# Editing an antibody Fv against a MerR family regulator

Our target is a MerR family transcriptional regulator from Alphaproteobacteria.

Target sequence: MPHRTVTTARAAEIVGVGYEGLRSYLKRGLGGRAGMLPGFHKPGTDIHDDPNPRAKWKRFSVPDLCLFRMAKLLIDAGFTFEAANSVVSQQDLWSAFAHDRKPVPRLMAIWPPYGNHIIYEPDQMELLKKALEEAPEIVTLINLGEVHAHVLAALGSEGSPRADAEQSAA

Starting Fv, numbered sequentially along each chain: VH: EVQLVQSGAEVKKPGSSVKVSCKASGYTFTNLYIHWVRQAPGQGLEWIGYIPLNGLPLKYAQKFQGRVTLTSDKSTSTAYMELSSLRSEDTAVYYCARLDNEFNILDVWGQGTTVTVSS VL: DIQMTQSPSSLSASVGDRVTITCRASEHIYFIVSWYQQKPGKVPKLLIYNADNLEEGVPSRFSGSGSGTDFTLTISSLQPEDVATYYCQHSLVYPLTFGQGTRLEIK

Structure prediction before any mutation:
């Protein structure tokens, strides 16, 4: 089932960044092209530099918010924007969040050069254990379930699409 | 440029096994995800499963669960698909292909390995 | 599992015709669909990814559209070299599945 969508202003609140901060990230290509396709965005969001008319309306789905939240958390942890963006610009990651109706406790392992990753299902923890015996000196694990839970909890507290529309009109 | 080169054609009897290799070249240390797809004569494409070249977790289509084993050898950059308990309906061309996880696309394909199962 | 159903199964058209091939997913797959071309005796070749992105080197007469469950591959002006079987494929979750294919021929 498709997730509801929110405006950039609401996305920034859910992700935990300022509105201008999120706009800056989006101009720098945060999340790759996956969340920017016309099928998931309404025309008329004007914060996009891109002359593409399909980018006029920016609305963000739950998986988009999850990627943005992950990037924010990685940057807070000391990753550069480019590294964080490489991690979250993986379509298999977006697809997992898009398909999940509720948080699933997957772990994502990442290592340099960033883009390298493996997503472990909840029943694959023994495989993760074996993989760590051969891993690079530093591996970062990301709790995808907790990222997803944060986003869904924030959306539940706001309730309806009408609330989002009233906020945008204000 | 990434290339995938597969092992040669195989003729097998029902009940036996086949092991097809797929050697990757022309790539850097980025993890390479190898997917296996087959095509029976005159039929469409059917996904079998995948393995990262580093030998980590596997996914298989339910149809093949229990009969297919995917392995890899990082030192030779080679992925393997073994299909057991062969039946005549397993007659097909078997392809390996690279998945680019950034866009979830199968952008590089091996040349295919014809497997014929007949008595 | 998500099933992909293509229509039509086969198609004959004249050079210069606009050709449309459709693909329906059994559940919502957002934009996570690719289109492949397989010419006779050749391996499949990626044409379109993420519903409407043209792969580098693919002629601009090819385009894709759609979201949710309904997707379309369009050839704006059919050329003789476009004789092939076309497959849609989703990659939202495993297993990845292909449509059954659409065989395209020139009249």
């Amino acid at each position: 089932m498709p997730h509801r969508t929110v405006t950039t202003a609401r996305a920034a609140e859910i992700v935990g960044v300022g509105y201008e901060g999120l706009r800056s990230y989006l101009k720098r290509g945060l999340g790759g092209r996956a969340g920017m396709l016309p099928g998931f965005h309404k025309p008329g969001t004007d914060i996009h530099d891109d002359p593409n008319p399909r980018a006029k309306w920016k609305r963000f789905s739950v998986p988009d918010l999850c990627l943005f939240r992950m990037a924010k958390l990685l940057i807070d942890a000391g990753f550069t924007f480019e590294a964080a963006n490489s991690v979250v610009s993986q379509q298999d990651l977006w697809s997992a969040f898009a398909h999940d109706r509720k948080p699933v406790p997957r772990l994502m392992a990442i290592w340099p050069p960033y883009g390298n990753h493996i997503i472990y299902e909840p029943d694959q923890m023994e495989l993760l254990k074996k993989a760590l015996e051969e891993a690079p000196e530093i591996v970062t694990l990301i709790n995808l379930g907790e990222v997803h839970a944060h986003v869904l909890a924030a959306l539940g507290s706001e309730g309806s699409p009408r609330a989002d529309a009233e906020q945008s009109a204000a | 440029e990434v290339q995938l080169v597969q092992s040669g054609a195989e003729v097998k009897k029902p009940g036996s096994s086949v092991k097809v290799s797929c050697k990757a070249s022309g790539y850097t240390f980025t993890n390479l995800y190898i997917h296996w797809v087959r095509q029976a004569p005159g039929q469409g494409l059917e996904w079998i499963g995948y393995i990262p070249l580093n030998g980590l977790p596997l996914k298989y289509a339910q149809k093949f669960q229990g009969r297919v084993t995917l392995t890899s050898d990082k030192s030779t950059s080679t992925a393997y698909m073994e299909l057991s308990s062969l039946r005549s309906e397993d007659t097909a061309v078997y392809y390996c292909a690279r998945l680019d996880n950034e866009f979830n696309i199968l952008d590089v394909w091996g040349q295919g390995t014809t497997v014929t199962v007949s008595s | 599992d998500i099933q992909m159903t293509q229509s039509p199964s086969s198609l004959s058209a004249s050079v210069g015709d606009r050709v449309t091939i459709t693909c329906r997913a059994s559940e919502h797959i957002y934009f996570i669909v690719s289109w492949y071309q397989q010419k006779p005796g050749k391996v499949p070749k990626l044409l379109i990814y993420n519903a409407d992105n043209l792969e580098e080197g693919v002629p601009s007469r090819f385009s894709g559209s759609g979201s949710g469950t309904d997707f379309t591959l369009t050839i704006s002006s059919l050329q003789p070299e476009d004789v092939a079987t076309y497959y849609c494929q989703h990659s939202l979750v495993y297993p990845l599945t292909f449509g059954q294919g659409t065989r395209l021929e020139i009249k």

Every structure and every effect on binding here is computed, not measured.

## Trial 1: heavy p.Phe29Leu and p.Leu58Phe

We begin with two hydrophobic swaps. Heavy Phe29, in CDR-H1, has no lasting target contact, while Leu58, in CDR-H2, grazes target Gln124.

The pair is predicted to be damaging, so the start remains the parent sequence. Neither new residue steadily touches the target, and the contacts offer no explanation.

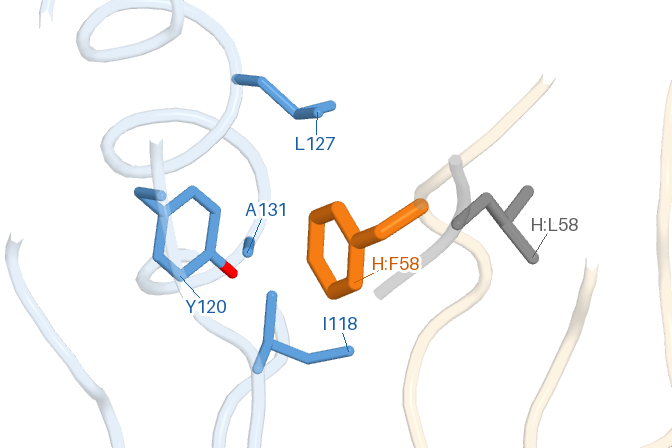
Heavy p.Leu58Phe near target Ile118 and Leu127, with the old binder laid onto the new pose (old side chain gray, new orange, target blue). Each close-up shows one of several predicted models, with close polar atoms joined by dashes; the discussion ignores those that don't recur across predictions.

## Trial 2: light p.Phe31His

Over in CDR-L1, light Phe31 rests against target Leu37 and Trp94.

Histidine is predicted to be advantageous, and we keep it. It retains target Trp94, meets Pro38 and hydrogen-bonds to the Met36 backbone. Perhaps a ring that can both pack and hydrogen-bond suits this spot, though heavy CDR-H2 contacts also rearrange.

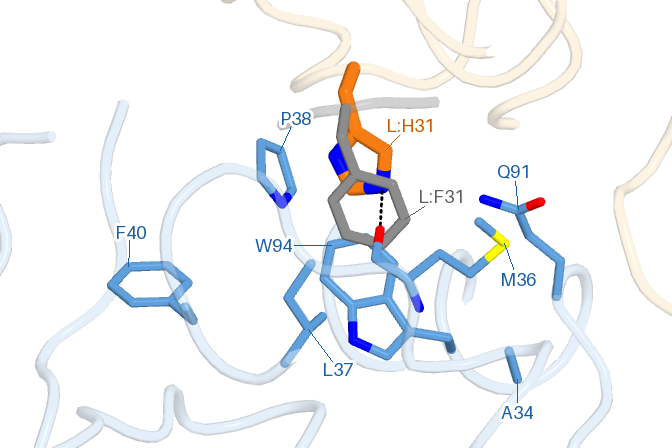
Light p.Phe31His among target Met36, Leu37, Pro38 and Trp94.

## Trial 3: light p.Tyr30Glu and p.Ile32Lys

Now both neighbours become charged. Light Tyr30 lies against target Trp94 and Ala98, hydrogen-bonding to the latter's backbone. Light Ile32 contacts target Gln91 and Trp94.

This is predicted to be severely damaging, and we drop it. No reliable pose emerges, so we can only suspect that charges are poor substitutes for packing around the tryptophan.

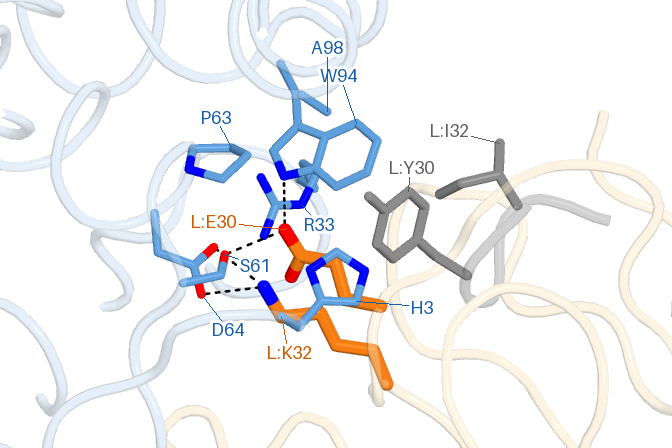
Light p.Tyr30Glu and p.Ile32Lys, with target residues including Trp94 and Ala98.

## Trial 4: heavy p.Phe29Tyr and p.Asn31Ser

In the current parent sequence, heavy Phe29 touches target Pro113, and heavy Asn31 touches target Trp111. Both backbones hydrogen-bond to target Asn116.

Together the edits are predicted to be advantageous, and both stay. Heavy Tyr29 spreads across target Pro113, Gly115 and Asn116, while heavy Ser31 adds a bond to the target His117 backbone. Between them, heavy Thr30 gains hydrogen bonds too. This richer network may explain the gain, but we cannot credit either edit alone.

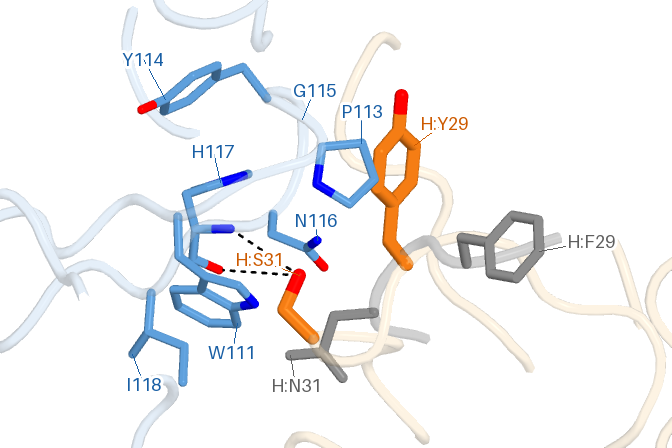
Heavy p.Phe29Tyr and p.Asn31Ser beside target Trp111, Pro113, Asn116 and His117.

## Trial 5: heavy p.Lys59Arg

What about exchanging one positive side chain for another? Heavy Lys59, in CDR-H2, currently has no stable target partner.

Arginine is predicted to be damaging, so lysine remains. The arginine forms a salt bridge with target Glu121, but heavy Thr30 loses hydrogen bonds. The local gain may come at a cost elsewhere.

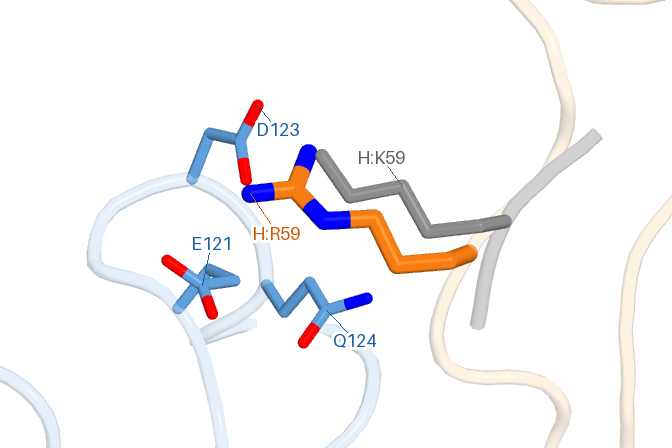
Heavy p.Lys59Arg near target Glu121, Asp123 and Gln124.

## Trial 6: heavy p.Ser31Phe and p.Asn104Thr

Heavy Ser31 touches target Trp111 and hydrogen-bonds with Asn116 and His117. Heavy Asn104, in CDR-H3, sits against target Gln91 and Asp92.

We carry this pair forward, as it is predicted to be advantageous. Heavy Phe31 gives up the bond to target His117 but reaches Ile118. Heavy Thr104 hydrogen-bonds to target Gln91, and its loop gains backbone bonds to target Gln91 and Asp92. Hydrophobic packing, polar pairing or both could be responsible.

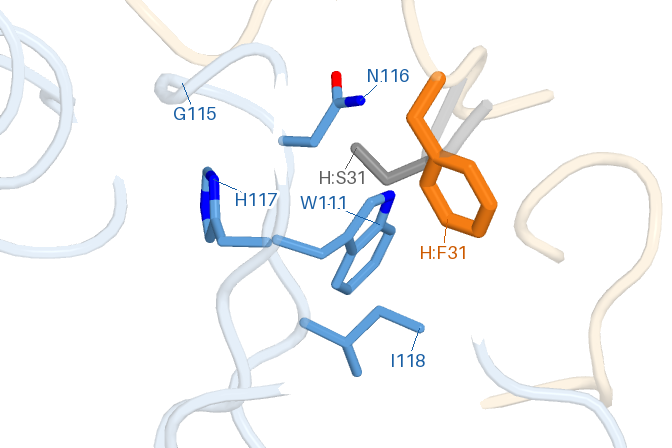
Heavy p.Ser31Phe with target Trp111, Asn116 and Ile118.

## Trial 7: heavy p.Glu102Thr

Staying in CDR-H3, heavy Glu102 pairs with target Gln91, backbone to backbone.

The edit is predicted to be strongly damaging, and the parent sequence stands. Threonine touches target Arg33 instead, the pose shifts, and CDR-H1 loses bonds to target Asn116. A beta-branched side chain may disfavor the loop shape that backbone pairing needs.

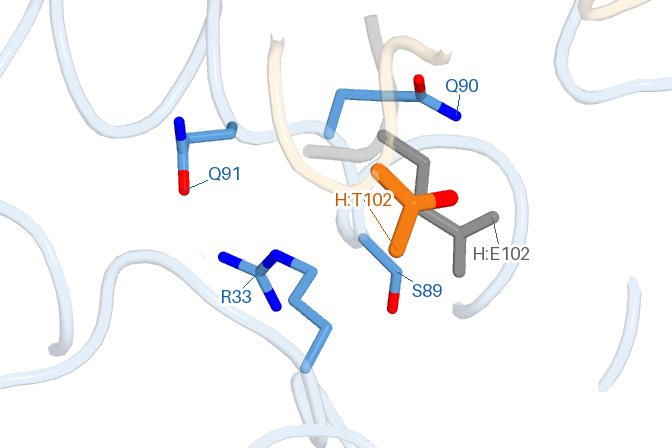
Heavy p.Glu102Thr near target Arg33 and Gln91.

## Trial 8: heavy p.Tyr29Arg and p.Thr104Tyr

Heavy Tyr29 contacts target Pro113 and Asn116. Heavy Thr104 hydrogen-bonds to target Gln91 and touches Asp92.

Predicted to be highly damaging, this pair is discarded. The arginine only brushes target Pro113. The tyrosine still packs but lacks threonine's hydrogen bond, and neighbouring backbone bonds disappear. Its bulk may distort CDR-H3, although the edits are not tested separately.

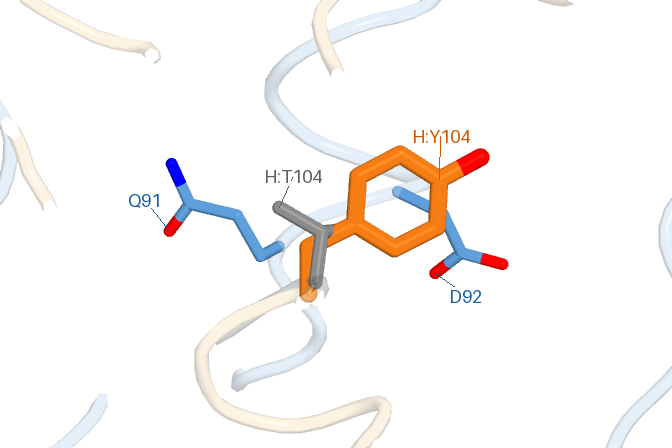
Heavy p.Thr104Tyr beside target Gln91 and Asp92.

## Trial 9: light p.Ile32Ser

Light Ile32, nestled against target Gln91 and Trp94, now becomes small and polar.

Serine is predicted to be severely damaging, so we retain isoleucine. The serine merely skims target Gln91, Trp94 and Ser95, the pose moves, and CDR-H1 contacts are lost. Isoleucine's bulk probably helps seat the whole Fv.

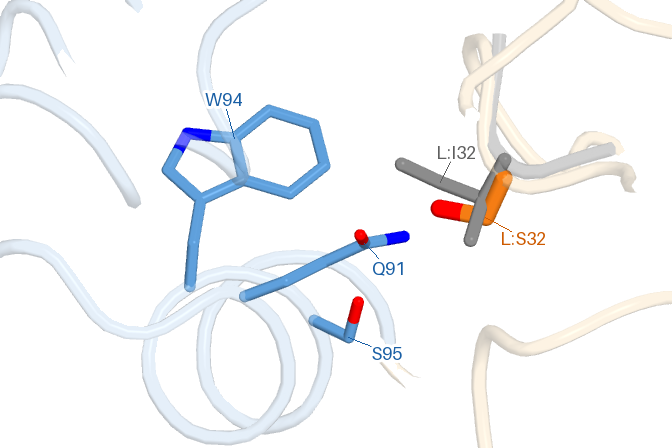
Light p.Ile32Ser with target Gln91, Trp94 and Ser95.

## Trial 10: light p.Asn53Ile

In CDR-L2, light Asn53 makes no persistent target contact.

Isoleucine is predicted to be tolerated, essentially neutral, and we leave the parent sequence alone. The new side chain finds no partner either, which probably explains the indifference.

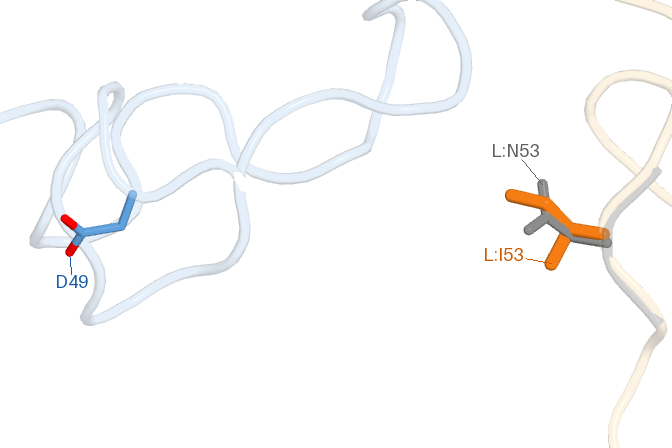
Light p.Asn53Ile with target Asp49.

## Trial 11: heavy p.Tyr29Thr and p.Phe103Tyr

Heavy Tyr29 engages target Pro113 and Asn116, while the backbone of heavy Phe103, in CDR-H3, bonds to target Gln91.

With little net change, the pair is predicted to be tolerated, but it is not adopted. Heavy Thr29 loses steady contact, whereas Tyr103 keeps its backbone bond and reaches target Arg33. These effects may cancel, or both may be small.

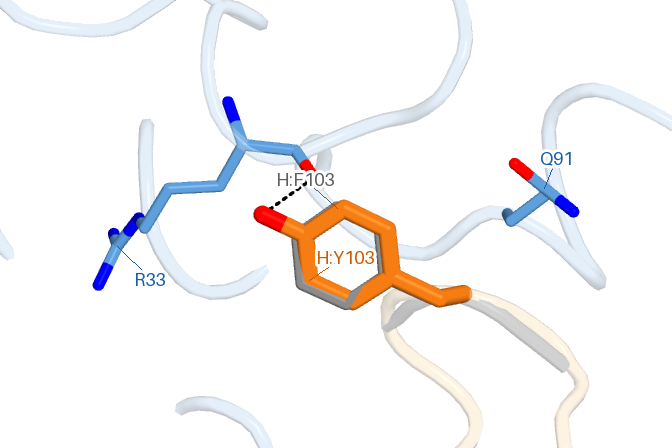
Heavy p.Phe103Tyr near target Arg33 and Gln91.

## Trial 12: heavy p.Asn101Thr and light p.Ile32Ser

Heavy Asn101, in CDR-H3, pairs its backbone with target Gln91 and Asp92 and touches His117. Light Ile32 leans on target Gln91 and Trp94.

The combination is predicted to be very damaging, and neither edit survives. Threonine preserves asparagine's contacts and adds a bond to target Gln90, but serine hardly reaches the target, and heavy Phe103 and Thr104 lose hydrogen bonds. Given trial 9, serine alone could account for this.

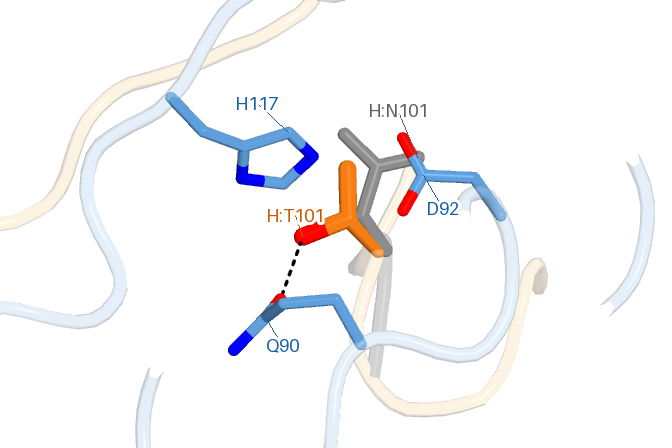
Heavy p.Asn101Thr among target Gln90, Asp92 and His117.

## Trial 13: heavy p.Leu58Glu and light p.Val93Ala

Heavy Leu58 now lies against target Ile118, its backbone bonding to target Gln124. Light Val93, in CDR-L3, touches target His99.

We reject these edits, which are predicted to be strongly damaging. The pose is too uncertain to read. A charge beside a hydrophobic patch, reduced packing from alanine, or both may be to blame.

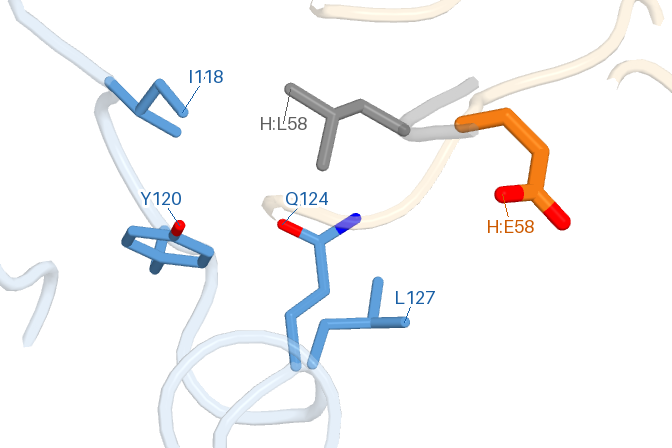
Heavy p.Leu58Glu near target Ile118 and Gln124, with the variant laid onto the earlier design's pose.

## Trial 14: light p.Ile32Thr

We return to light Ile32 and its target partners, Gln91 and Trp94. Threonine shares its branching but is smaller and carries a hydroxyl.

It is predicted to be severely damaging, and isoleucine stays. Like serine, threonine makes only glancing contact, and CDR-H3 loses backbone bonds. Branching apparently cannot replace nonpolar bulk.

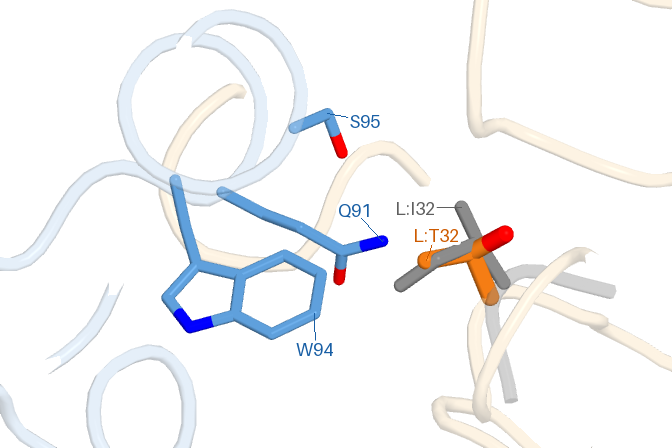
Light p.Ile32Thr beside target Gln91, Trp94 and Ser95.

## Trial 15: heavy p.Asn101Ile and light p.Glu27Lys

Heavy Asn101 contacts target Gln91, Asp92 and His117. Light Glu27, in CDR-L1, just grazes target His99.

This pair is predicted to be highly damaging, leaving the parent sequence unchanged. Without a dependable pose, contacts cannot tell us whether the hydrophobic swap or the charge reversal is responsible.

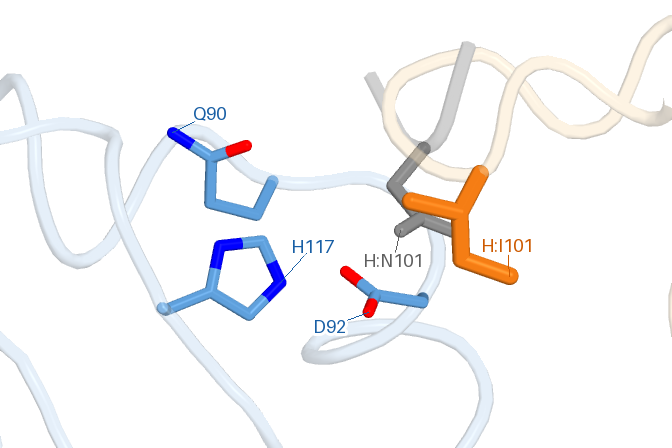
Heavy p.Asn101Ile with target Gln90, Asp92 and His117.

## Together: heavy p.Phe29Tyr, p.Asn31Phe and p.Asn104Thr, with light p.Phe31His

Our best design comes from trial 6, and its predicted binding is far better than the start's, with a confidently modelled interface.

Final Fv: VH: EVQLVQSGAEVKKPGSSVKVSCKASGYTYTFLYIHWVRQAPGQGLEWIGYIPLNGLPLKYAQKFQGRVTLTSDKSTSTAYMELSSLRSEDTAVYYCARLDNEFTILDVWGQGTTVTVSS VL: DIQMTQSPSSLSASVGDRVTITCRASEHIYHIVSWYQQKPGKVPKLLIYNADNLEEGVPSRFSGSGSGTDFTLTISSLQPEDVATYYCQHSLVYPLTFGQGTRLEIK

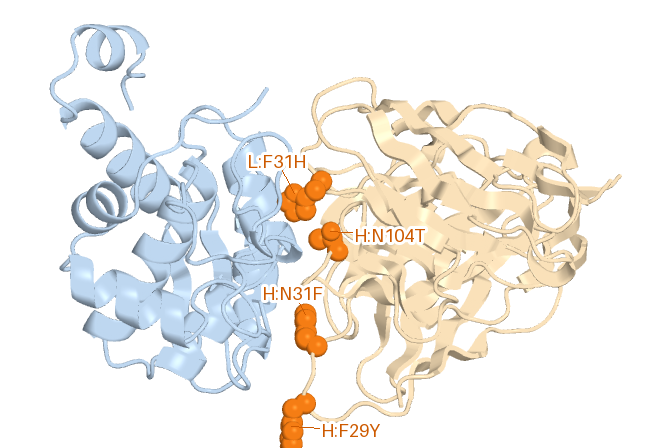
The final complex, with the target pale blue, the binder pale orange and side chains that differ from the start as orange spheres.

So what does this target want? Around target Trp94, the predictions favor rings at light 30 and 31, here tyrosine and histidine, and most clearly nonpolar isoleucine at light 32. Along target Gln91 and Asp92, they favor backbone hydrogen bonds from heavy Asn101, Glu102 and Phe103, accompanied by small, polar Thr104.

Near target Ile118, they favor hydrophobic heavy Phe31 and Leu58, though that evidence comes from paired edits. At heavy 59 they prefer lysine, which bridges to target Glu121 in the final model, over arginine. Light 53 and perhaps heavy 29 and 103 allow some freedom.

The predictions argue against small polar residues at light 32, threonine at heavy 102 and, less certainly, charges in the packed patches. Above all, they disfavor gaining a local contact while disturbing the other loops.